Designing a minibinder against an Enterobacteriaceae restriction endonuclease

The site on this restriction endonuclease from Enterobacteriaceae poses a mixed chemical problem. Nonpolar side chains lie among lysines, arginines and glutamates, on a surface assembled from helices, strands and loops. A binder has to cover the greasy parts while compensating any polar group that it cuts off from water.

The target sequence is: MLERIKTLPGFPQKISYLRKIDPFVFEELLLHAFEDAGFKITRNAKYTGDGGIDGRFSIDGRKFLIQAKRYSSWVSTAHIQQLDALAKKDNSFAVFCHTGKTRKQTLEAYKAHKRVMIISGEALISLVEGDTRLASRLRTFAGQ

The starting binder, 65 residues that meet the target through two helices, is: SKEEQLEAIDYLKEYYLDKAFQAMEEALEQGGPENADEIKRFFFGLMERIIDAFEAMADEVEKQQ

Backbone model:
């Protein structure tokens, strides 16, 4: 899977590929990417009522939830709102990794839900391929 | 084809939105927390204009016979 992504010629082919894979495979791909980036991930049990949270980790004493959503079309703003509410209850931040398409209401959801850090587009591809800047991006986000 | 043009417009839109997002993150990192709201306001405004431009291009393609 990861090797196939790396062999594709550019962003259009890579994001198109990710938009078509099995959602459970996408979720595991992202959790593995966080582990490869050096984070100790606590995976959620599959029958928990955590609203679709895939995993958890901490950095510098700050808690983060992870949710990975594989879309073939538009991002669900309801999913972002729900994740933000859960992060608020948990007194944590959250990382929302998605393959979805962006429109104005997507941007409004990004602005409104300040606990949710978004990883999409080329940032998503870079993460999957072994981006080493994830820790600094998380620290910048949490320091706002 | 029309379908190919619309697909290309979507990929370019997402590309430029991603670049705007990266620039915002860099500005937030350099500007510190006291400037965060101003930086976010600027870059989200830019992203809205990017979406407007690409939606207009898509609308024009949709009108083709």
């Amino acid at each position: 899977m990861l090797e196939r992504i790396k062999t594709l010629p550019g962003f259009p082919q890579k994001i198109s590929y990710l938009r078509k894979i099995d959602p459970f495979v996408f979720e595991e791909l992202l959790l593995h990417a966080f582990e490869d980036a050096g984070f100790k991930i606590t995976r959620n049990a599959k029958y928990t009522g955590d609203g679709g949270i895939d995993g958890r980790f901490s950095i510098d004493g700050r808690k983060f939830l992870i949710q990975a959503k594989r879309y073939s079309s538009w991002v669900s703003t309801a999913h972002i709102q729900q994740l933000d509410a859960l992060a608020k209850k948990d007194n944590s931040f959250a990382v929302f990794c998605h393959t979805g398409k962006t429109r104005k209401q997507t941007l409004e959801a990004y602005k409104a839900h300040k606990r949710v850090m978004i990883i999409s587009g080329e940032a998503l591809i870079s993460l999957v391929e072994g981006d080493t800047r994830l820790a600094s991006r998380l620290r910048t986000f949490a320091g706002q | 084809s029309k379908e190919e043009q619309l697909e290309a417009i979507d990929y370019l839109k997402e590309y430029y939105l991603d670049k705007a997002f990266q620039a915002m993150e860099e500005a937030l990192e350099q500007g510190g927390p006291e400037n965060a709201d101003e930086i976010k306001r600027f870059f989200f405004g830019l992203m809205e204009r990017i979406i407007d431009a690409f939606e207009a291009m898509a609308d024009e393609v949709e009108k083709q016979q």

All structures and effects on binding here are computed estimates, untested by experiment. Each round makes one or more substitutions in the running best, initially the starting binder, and is judged against it.

Round 1 makes L28R, and the binder is predicted to grip the target more loosely. The leucine, in the first helix, rests against target Q144. Arginine hydrogen-bonds to that residue instead, but farther along the helix binder D10 trades its salt bridge with target R19 for one with K101, and binder K13 loses its bond to the target T102 backbone. The new bond apparently does not repay these changes, and leucine stays.

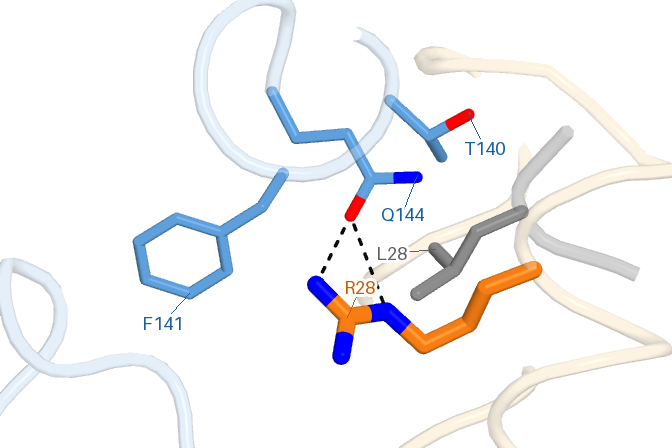
L28R beside target T140, F141 and Q144, with the old side chain in gray, the new one in orange and target residues in blue. Each close-up shows one of several predicted models, with close polar atoms joined by dashes; the description keeps to bonds found in a majority of the models.

In round 2, Y11V is expected to leave binding about unchanged. Binder Y11, early in the first helix, lies against target P12 and I15. Valine reaches both, along with target F11, and binder E7 gains a salt bridge to target R19. A small nonpolar side chain seems sufficient for this patch, but with no advantage it is not adopted.

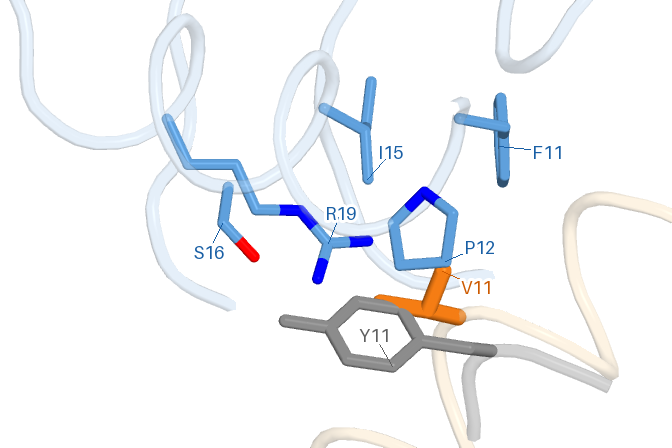
Y11V with target F11, P12, I15, S16 and R19.

Round 3 tries F44Q, which makes the modelled binder bind far worse. From the second helix, the phenylalanine covers target L107, Y110 and K111. Glutamine retains only K111, and binder F21 also loses touch with target Y110. A polar amide is probably a poor cover for this largely nonpolar surface, so F44 remains.

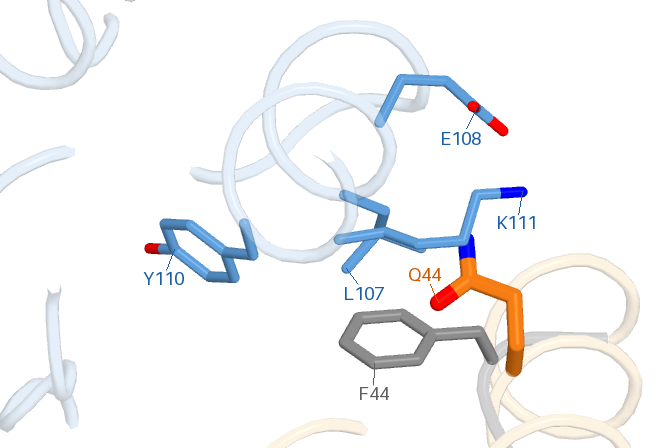
F44Q with target L107, E108, Y110 and K111.

Round 4 modifies the binder through D10E/E14A/L17M/M47R, and predicted affinity falls steeply. The variant cannot be placed on the target with confidence, so only the old contacts are known. Binder D10 pairs with target R19, E14 hydrogen-bonds to target T102 and its backbone, L17 leans on the same threonine, and M47 meets target L107. Alanine cannot make side-chain hydrogen bonds, and arginine brings charge to a nonpolar contact. Either could matter, and the whole set is dropped.

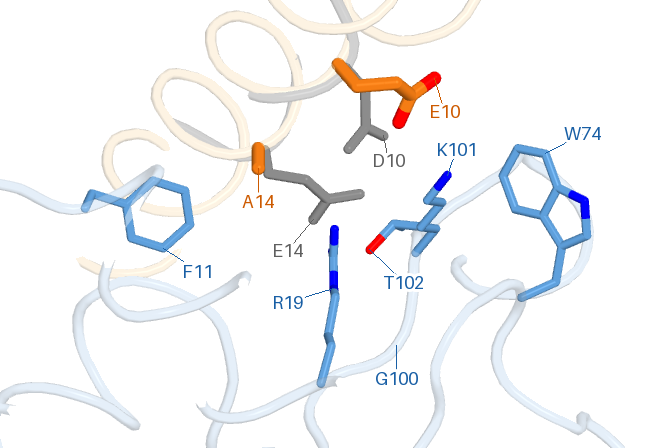
E14A and D10E, laid onto the earlier design's pose, near target F11, R19, K101 and T102.

With L17A/E25K/E48R/D52K in round 5, the computed hold on the target is much looser, again without a dependable pose. In the running best, binder E25, E48 and D52 form salt bridges with target R137, K111 and K104, respectively. Reversing all three charges plausibly turns attraction into repulsion, although the shortened residue 17 may contribute too. None is kept.

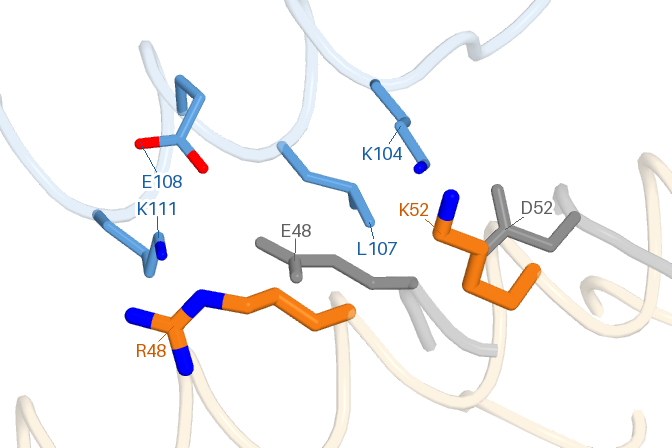
E48R and D52K, laid onto the earlier design's pose, near target K104, L107, E108 and K111.

Round 6, E14K alone, is a large predicted regression, and the variant finds no reliable placement. The glutamate touches target F11 and hydrogen-bonds to the T102 loop, with target R19 and K101 nearby. Lysine cannot accept hydrogen bonds through its side chain and adds positive charge to positive surroundings, which likely explains the loss. E14 stays.

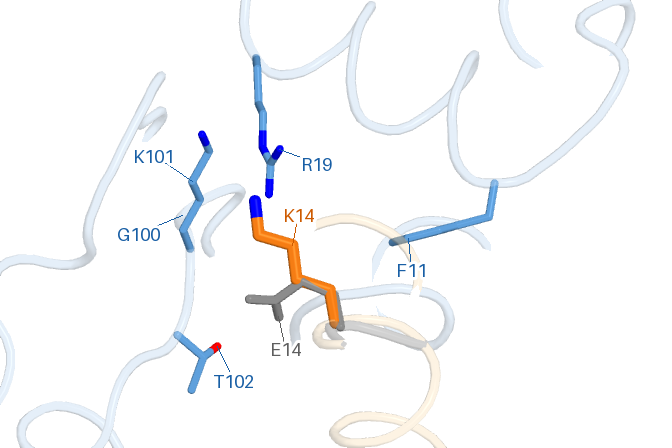
E14K, laid onto the earlier design's pose, with target F11, R19, G100, K101 and T102.

Once K40W is made in round 7, the binder is expected to grip more loosely. The lysine, in the second helix, only grazes target Q144, whereas tryptophan lies against target K114. The added contact does not explain the decline, and the substitution is set aside.

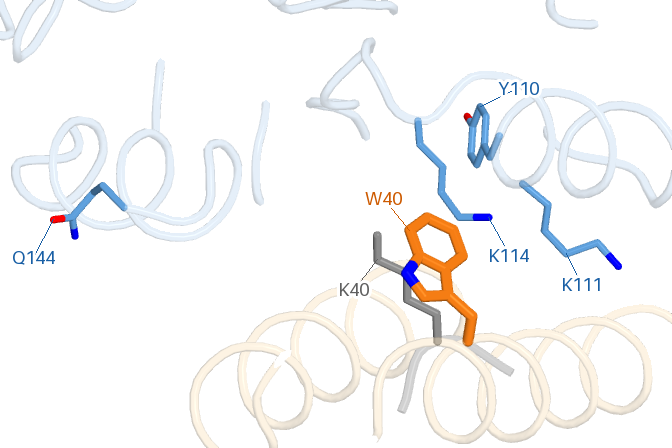
K40W with target Y110, K111, K114 and Q144.

For round 8, the estimate is that D10E/Y11A/E14D/F44L leaves binding roughly where it is. Binder E10 gives up the salt bridge to target R19, and D14 takes it over while losing the bonds to target T102. Binder A11 makes no lasting contact, and L44 keeps only target K111. Meanwhile binder D18 reaches target F11, F21 reaches target I118, and Q22 bonds to the target S120 backbone. These gains may offset the losses, suggesting that the interface can rearrange. The running best is unchanged.

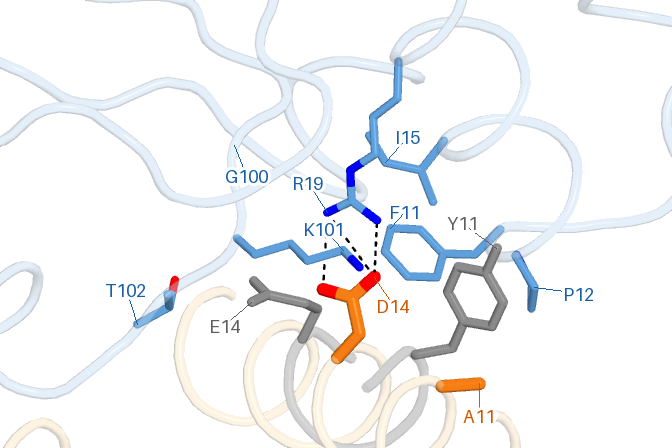
E14D and Y11A with target F11, P12, I15, R19 and T102.

Round 9 introduces F21W, and the binder is predicted to bind no differently. Binder F21, midway along the first helix, touches target Y110. The larger indole keeps that contact and extends to I118 on a target strand. There is evidently room for it, but extra ring surface alone seems to earn little, and it is not carried forward.

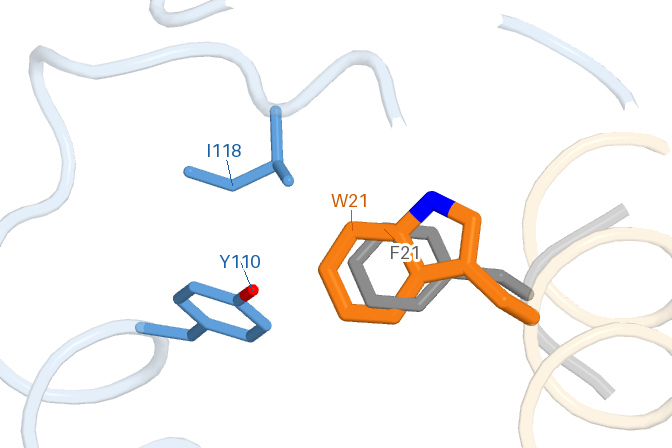
F21W with target Y110 and I118.

The substitution in round 10 is M47W, and computed affinity drops sharply. Both side chains contact target L107 from the second helix, while binder L28 loses target Q144 in the variant. These contacts hardly account for so large a drop. Possibly a rigid indole cannot fit where flexible methionine does, and M47 is retained.

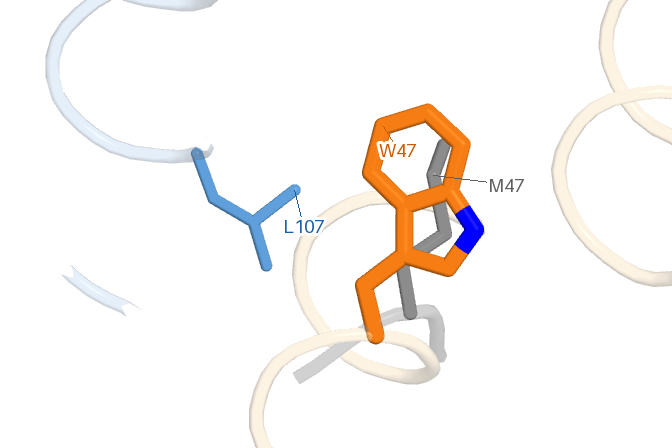
M47W beside target L107.

In round 11, the E14D/L28Y/E29P/D52E variant has a far looser predicted hold. Binder D14 again swaps target T102 for R19, and binder D10 loses its bridge to that arginine. Binder Y28 no longer holds target Q144, and E52 misses target K104. P29 only brushes target T140, and proline, lacking a backbone NH, may distort the first helix. Since E14D is tolerated in round 8, it cannot simply be blamed here. All four are discarded.

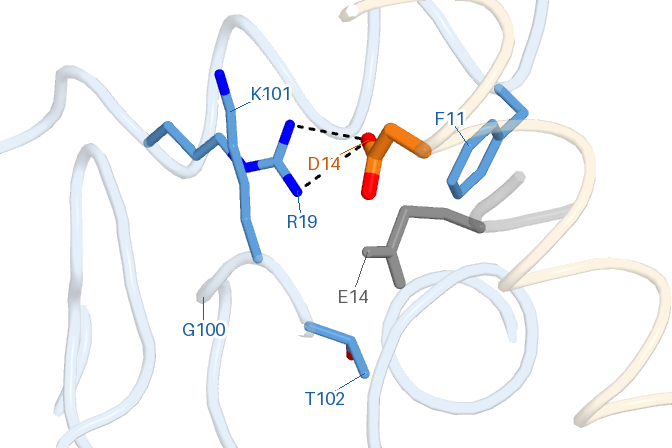
E14D with target F11, R19, G100, K101 and T102.

Round 12, F21Y, is a predicted improvement on the running best. The ring moves its contact from target Y110 to I118 and gains a hydrogen bond to the I118 backbone. Binder D18 also bonds to the target A123 backbone, though binder L28 and F44 lose target Q144 and L107, respectively. Tryptophan reaches I118 too, without that bond or any benefit, so the likely advantage is a hydroxyl positioned to meet the strand's backbone. This variant becomes the running best.

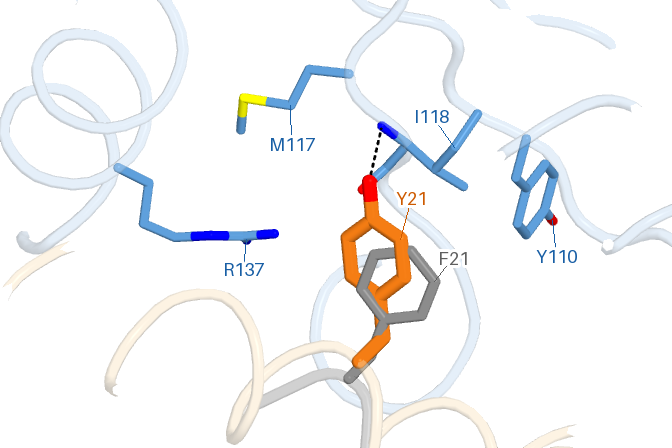
F21Y with target Y110, M117, I118 and R137.

Once Y11F/K40R/F43Y/I51V is added in round 13, the modelled binder grips more tightly. Binder F11 keeps target P12 and I15. Binder R40 hydrogen-bonds to the target K111 backbone and lies along K114, whose like charge may be eased by a new salt bridge from binder D37. Binder residue 43 has no persistent target contact before or after, and V51 keeps target R103 and L107 while releasing K104. Binder L28 regains target Q144. The contacts around R40 are a plausible source of the gain, but its effect is not isolated. All four pass into the new running best.

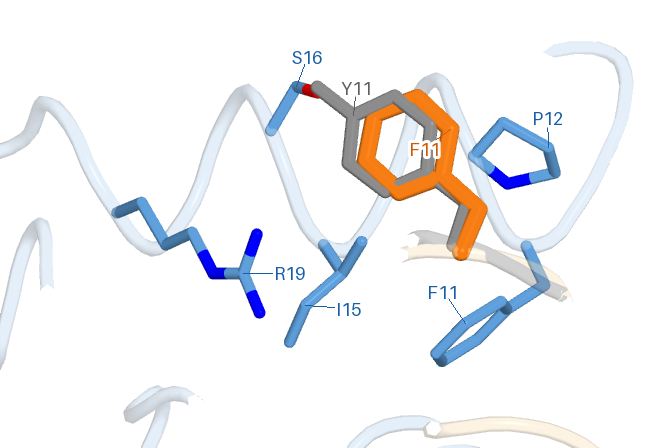
Y11F with target F11, P12, I15, S16 and R19.

In round 14, L28K is expected to weaken binding greatly. Leucine now both rests against target Q144 and bonds to it through the backbone, while lysine merely skims target T140, F141 and Q144. Nearby, binder E25 loses its salt bridge to target R137. Together with round 1, this suggests that a long positive side chain is a poor replacement for leucine here. L28 stays.

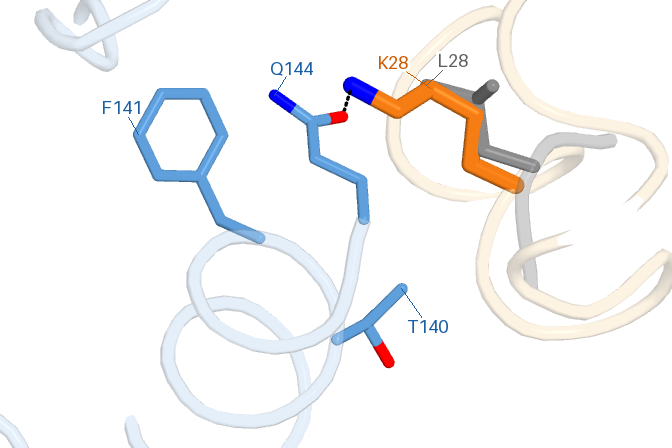
L28K with target T140, F141 and Q144.

Round 15 tests E14H, which makes the binder bind far worse in the prediction. Histidine keeps target K101 and the bond to the T102 backbone, but loses target F11 and the other hydrogen bond to T102. The bridge from binder D10 to target R19 also disappears. Glutamate's charge and reach probably help organize this region, and it is retained.

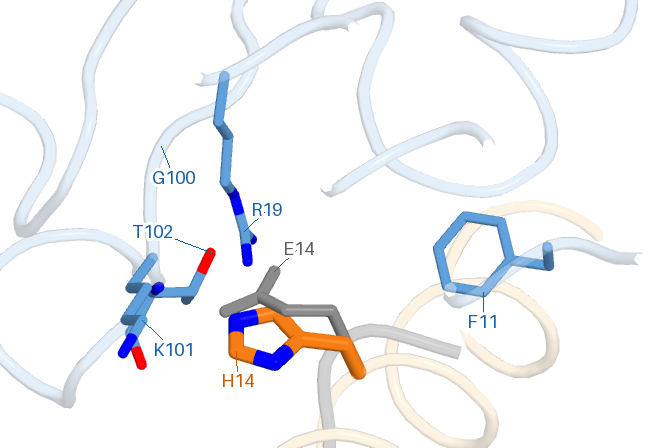
E14H with target F11, R19, G100, K101 and T102.

Round 16 restores the binder's original tyrosine through F11Y, and computed affinity holds about steady. Either ring lies against target P12 and I15, so the hydroxyl appears unimportant. This also suggests that the gain in round 13 comes from the other three substitutions. The running best keeps phenylalanine.

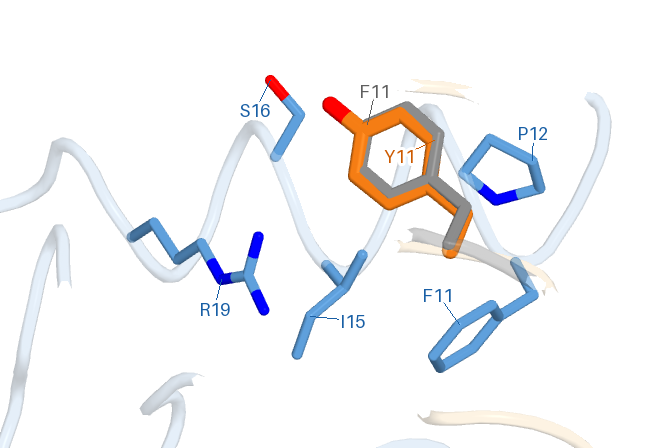
F11Y with target F11, P12, I15, S16 and R19.

With F11E in round 17, the binder's predicted hold is looser. Glutamate touches target P12 but not I15. Binder E14 and Y15 both lose target F11, and binder D10 loses its bridge to target R19. Tyrosine, phenylalanine and valine all serve here, so the likely problem is a carboxylate on a nonpolar patch. The substitution is dropped.

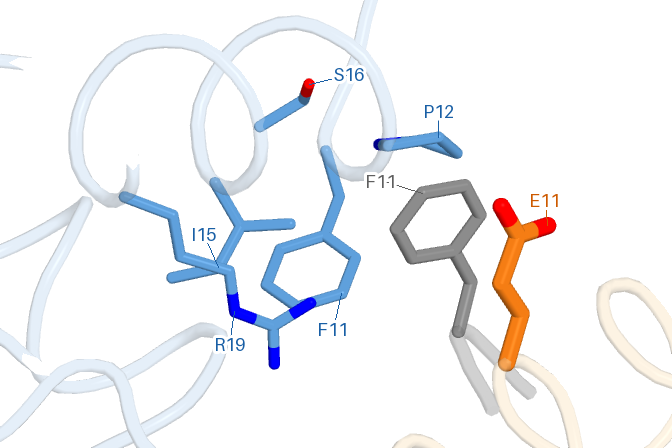
F11E with target F11, P12, I15, S16 and R19.

Round 18, E14S/E25A/F44R/D52Q, is a large computed regression, with no trustworthy bound arrangement. It removes the binder acids that meet target T102, R137 and K104, and replaces the ring against target Y110 and K111 with a positive side chain. Each could be costly, but their shares cannot be separated, and none is kept.

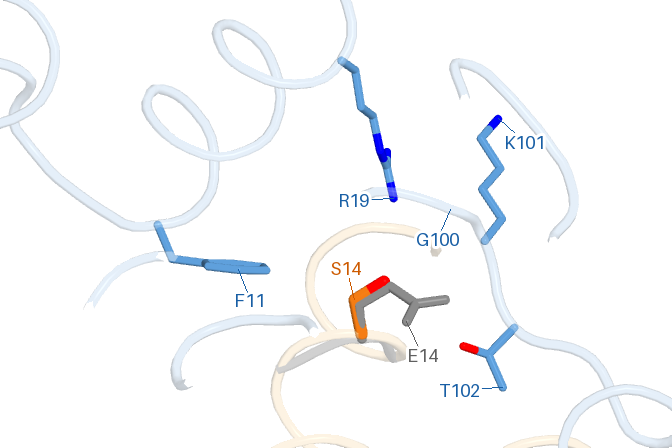
E14S, laid onto the earlier design's pose, with target F11, R19, G100, K101 and T102.

Once E14D/L17V/Y21G/D52E is made in round 19, the binder is predicted to grip far more loosely. Binder D14 pairs with target R19 and keeps only the backbone bond to T102, while V17 scarcely reaches that threonine. Binder E52 preserves the bridge to target K104. G21 loses both the packing and the hydrogen bond to target I118, and glycine also tends to destabilize helices. That makes it a strong suspect, though an unproven one, and the set is rejected.

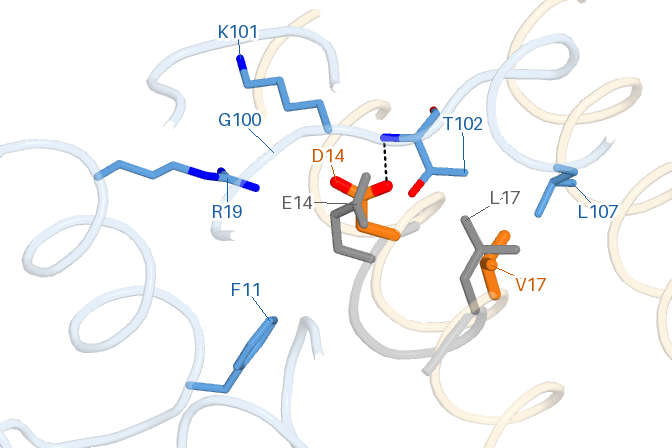
E14D and L17V with target F11, R19, K101, T102 and L107.

The best design overall is that of round 13, carrying Y11F/F21Y/K40R/F43Y/I51V. It has a confidently modelled interface and is predicted to bind far better than the starting binder.

Its sequence is: SKEEQLEAIDFLKEYYLDKAYQAMEEALEQGGPENADEIRRFYFGLMERIVDAFEAMADEVEKQQ

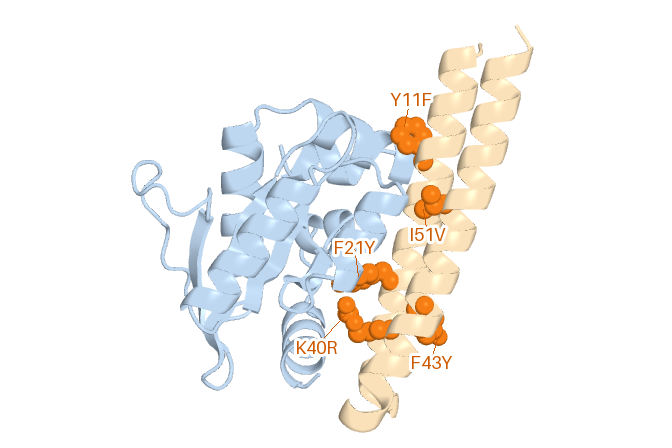
The whole final complex, with the target in pale blue, the binder in pale orange and side chains that differ from the start as orange spheres.

On the binder's first helix, the predictions favor glutamate at 14 to hydrogen-bond with target T102, and tyrosine at 21 to meet target I118 and its backbone. Binder position 11 suits a nonpolar or aromatic side chain against target P12 and I15, and position 28 suits leucine beside target Q144. On the second helix, they favor phenylalanine at 44 against target Y110 and K111, and methionine at 47 against target L107. Arginine at 40, tyrosine at 43 and valine at 51 are supported only as a group.

Around these positions, the best model pairs binder D10, E25, D37 and D52 with target R19, R137, K114 and K104, and binder K19 with target E122, though none of these is tested alone. The predictions argue against reversing several of the binder's acids at once, and against lysine or histidine at 14, glutamate at 11, positive charge at 28, glutamine at 44, and tryptophan at 40 or 47.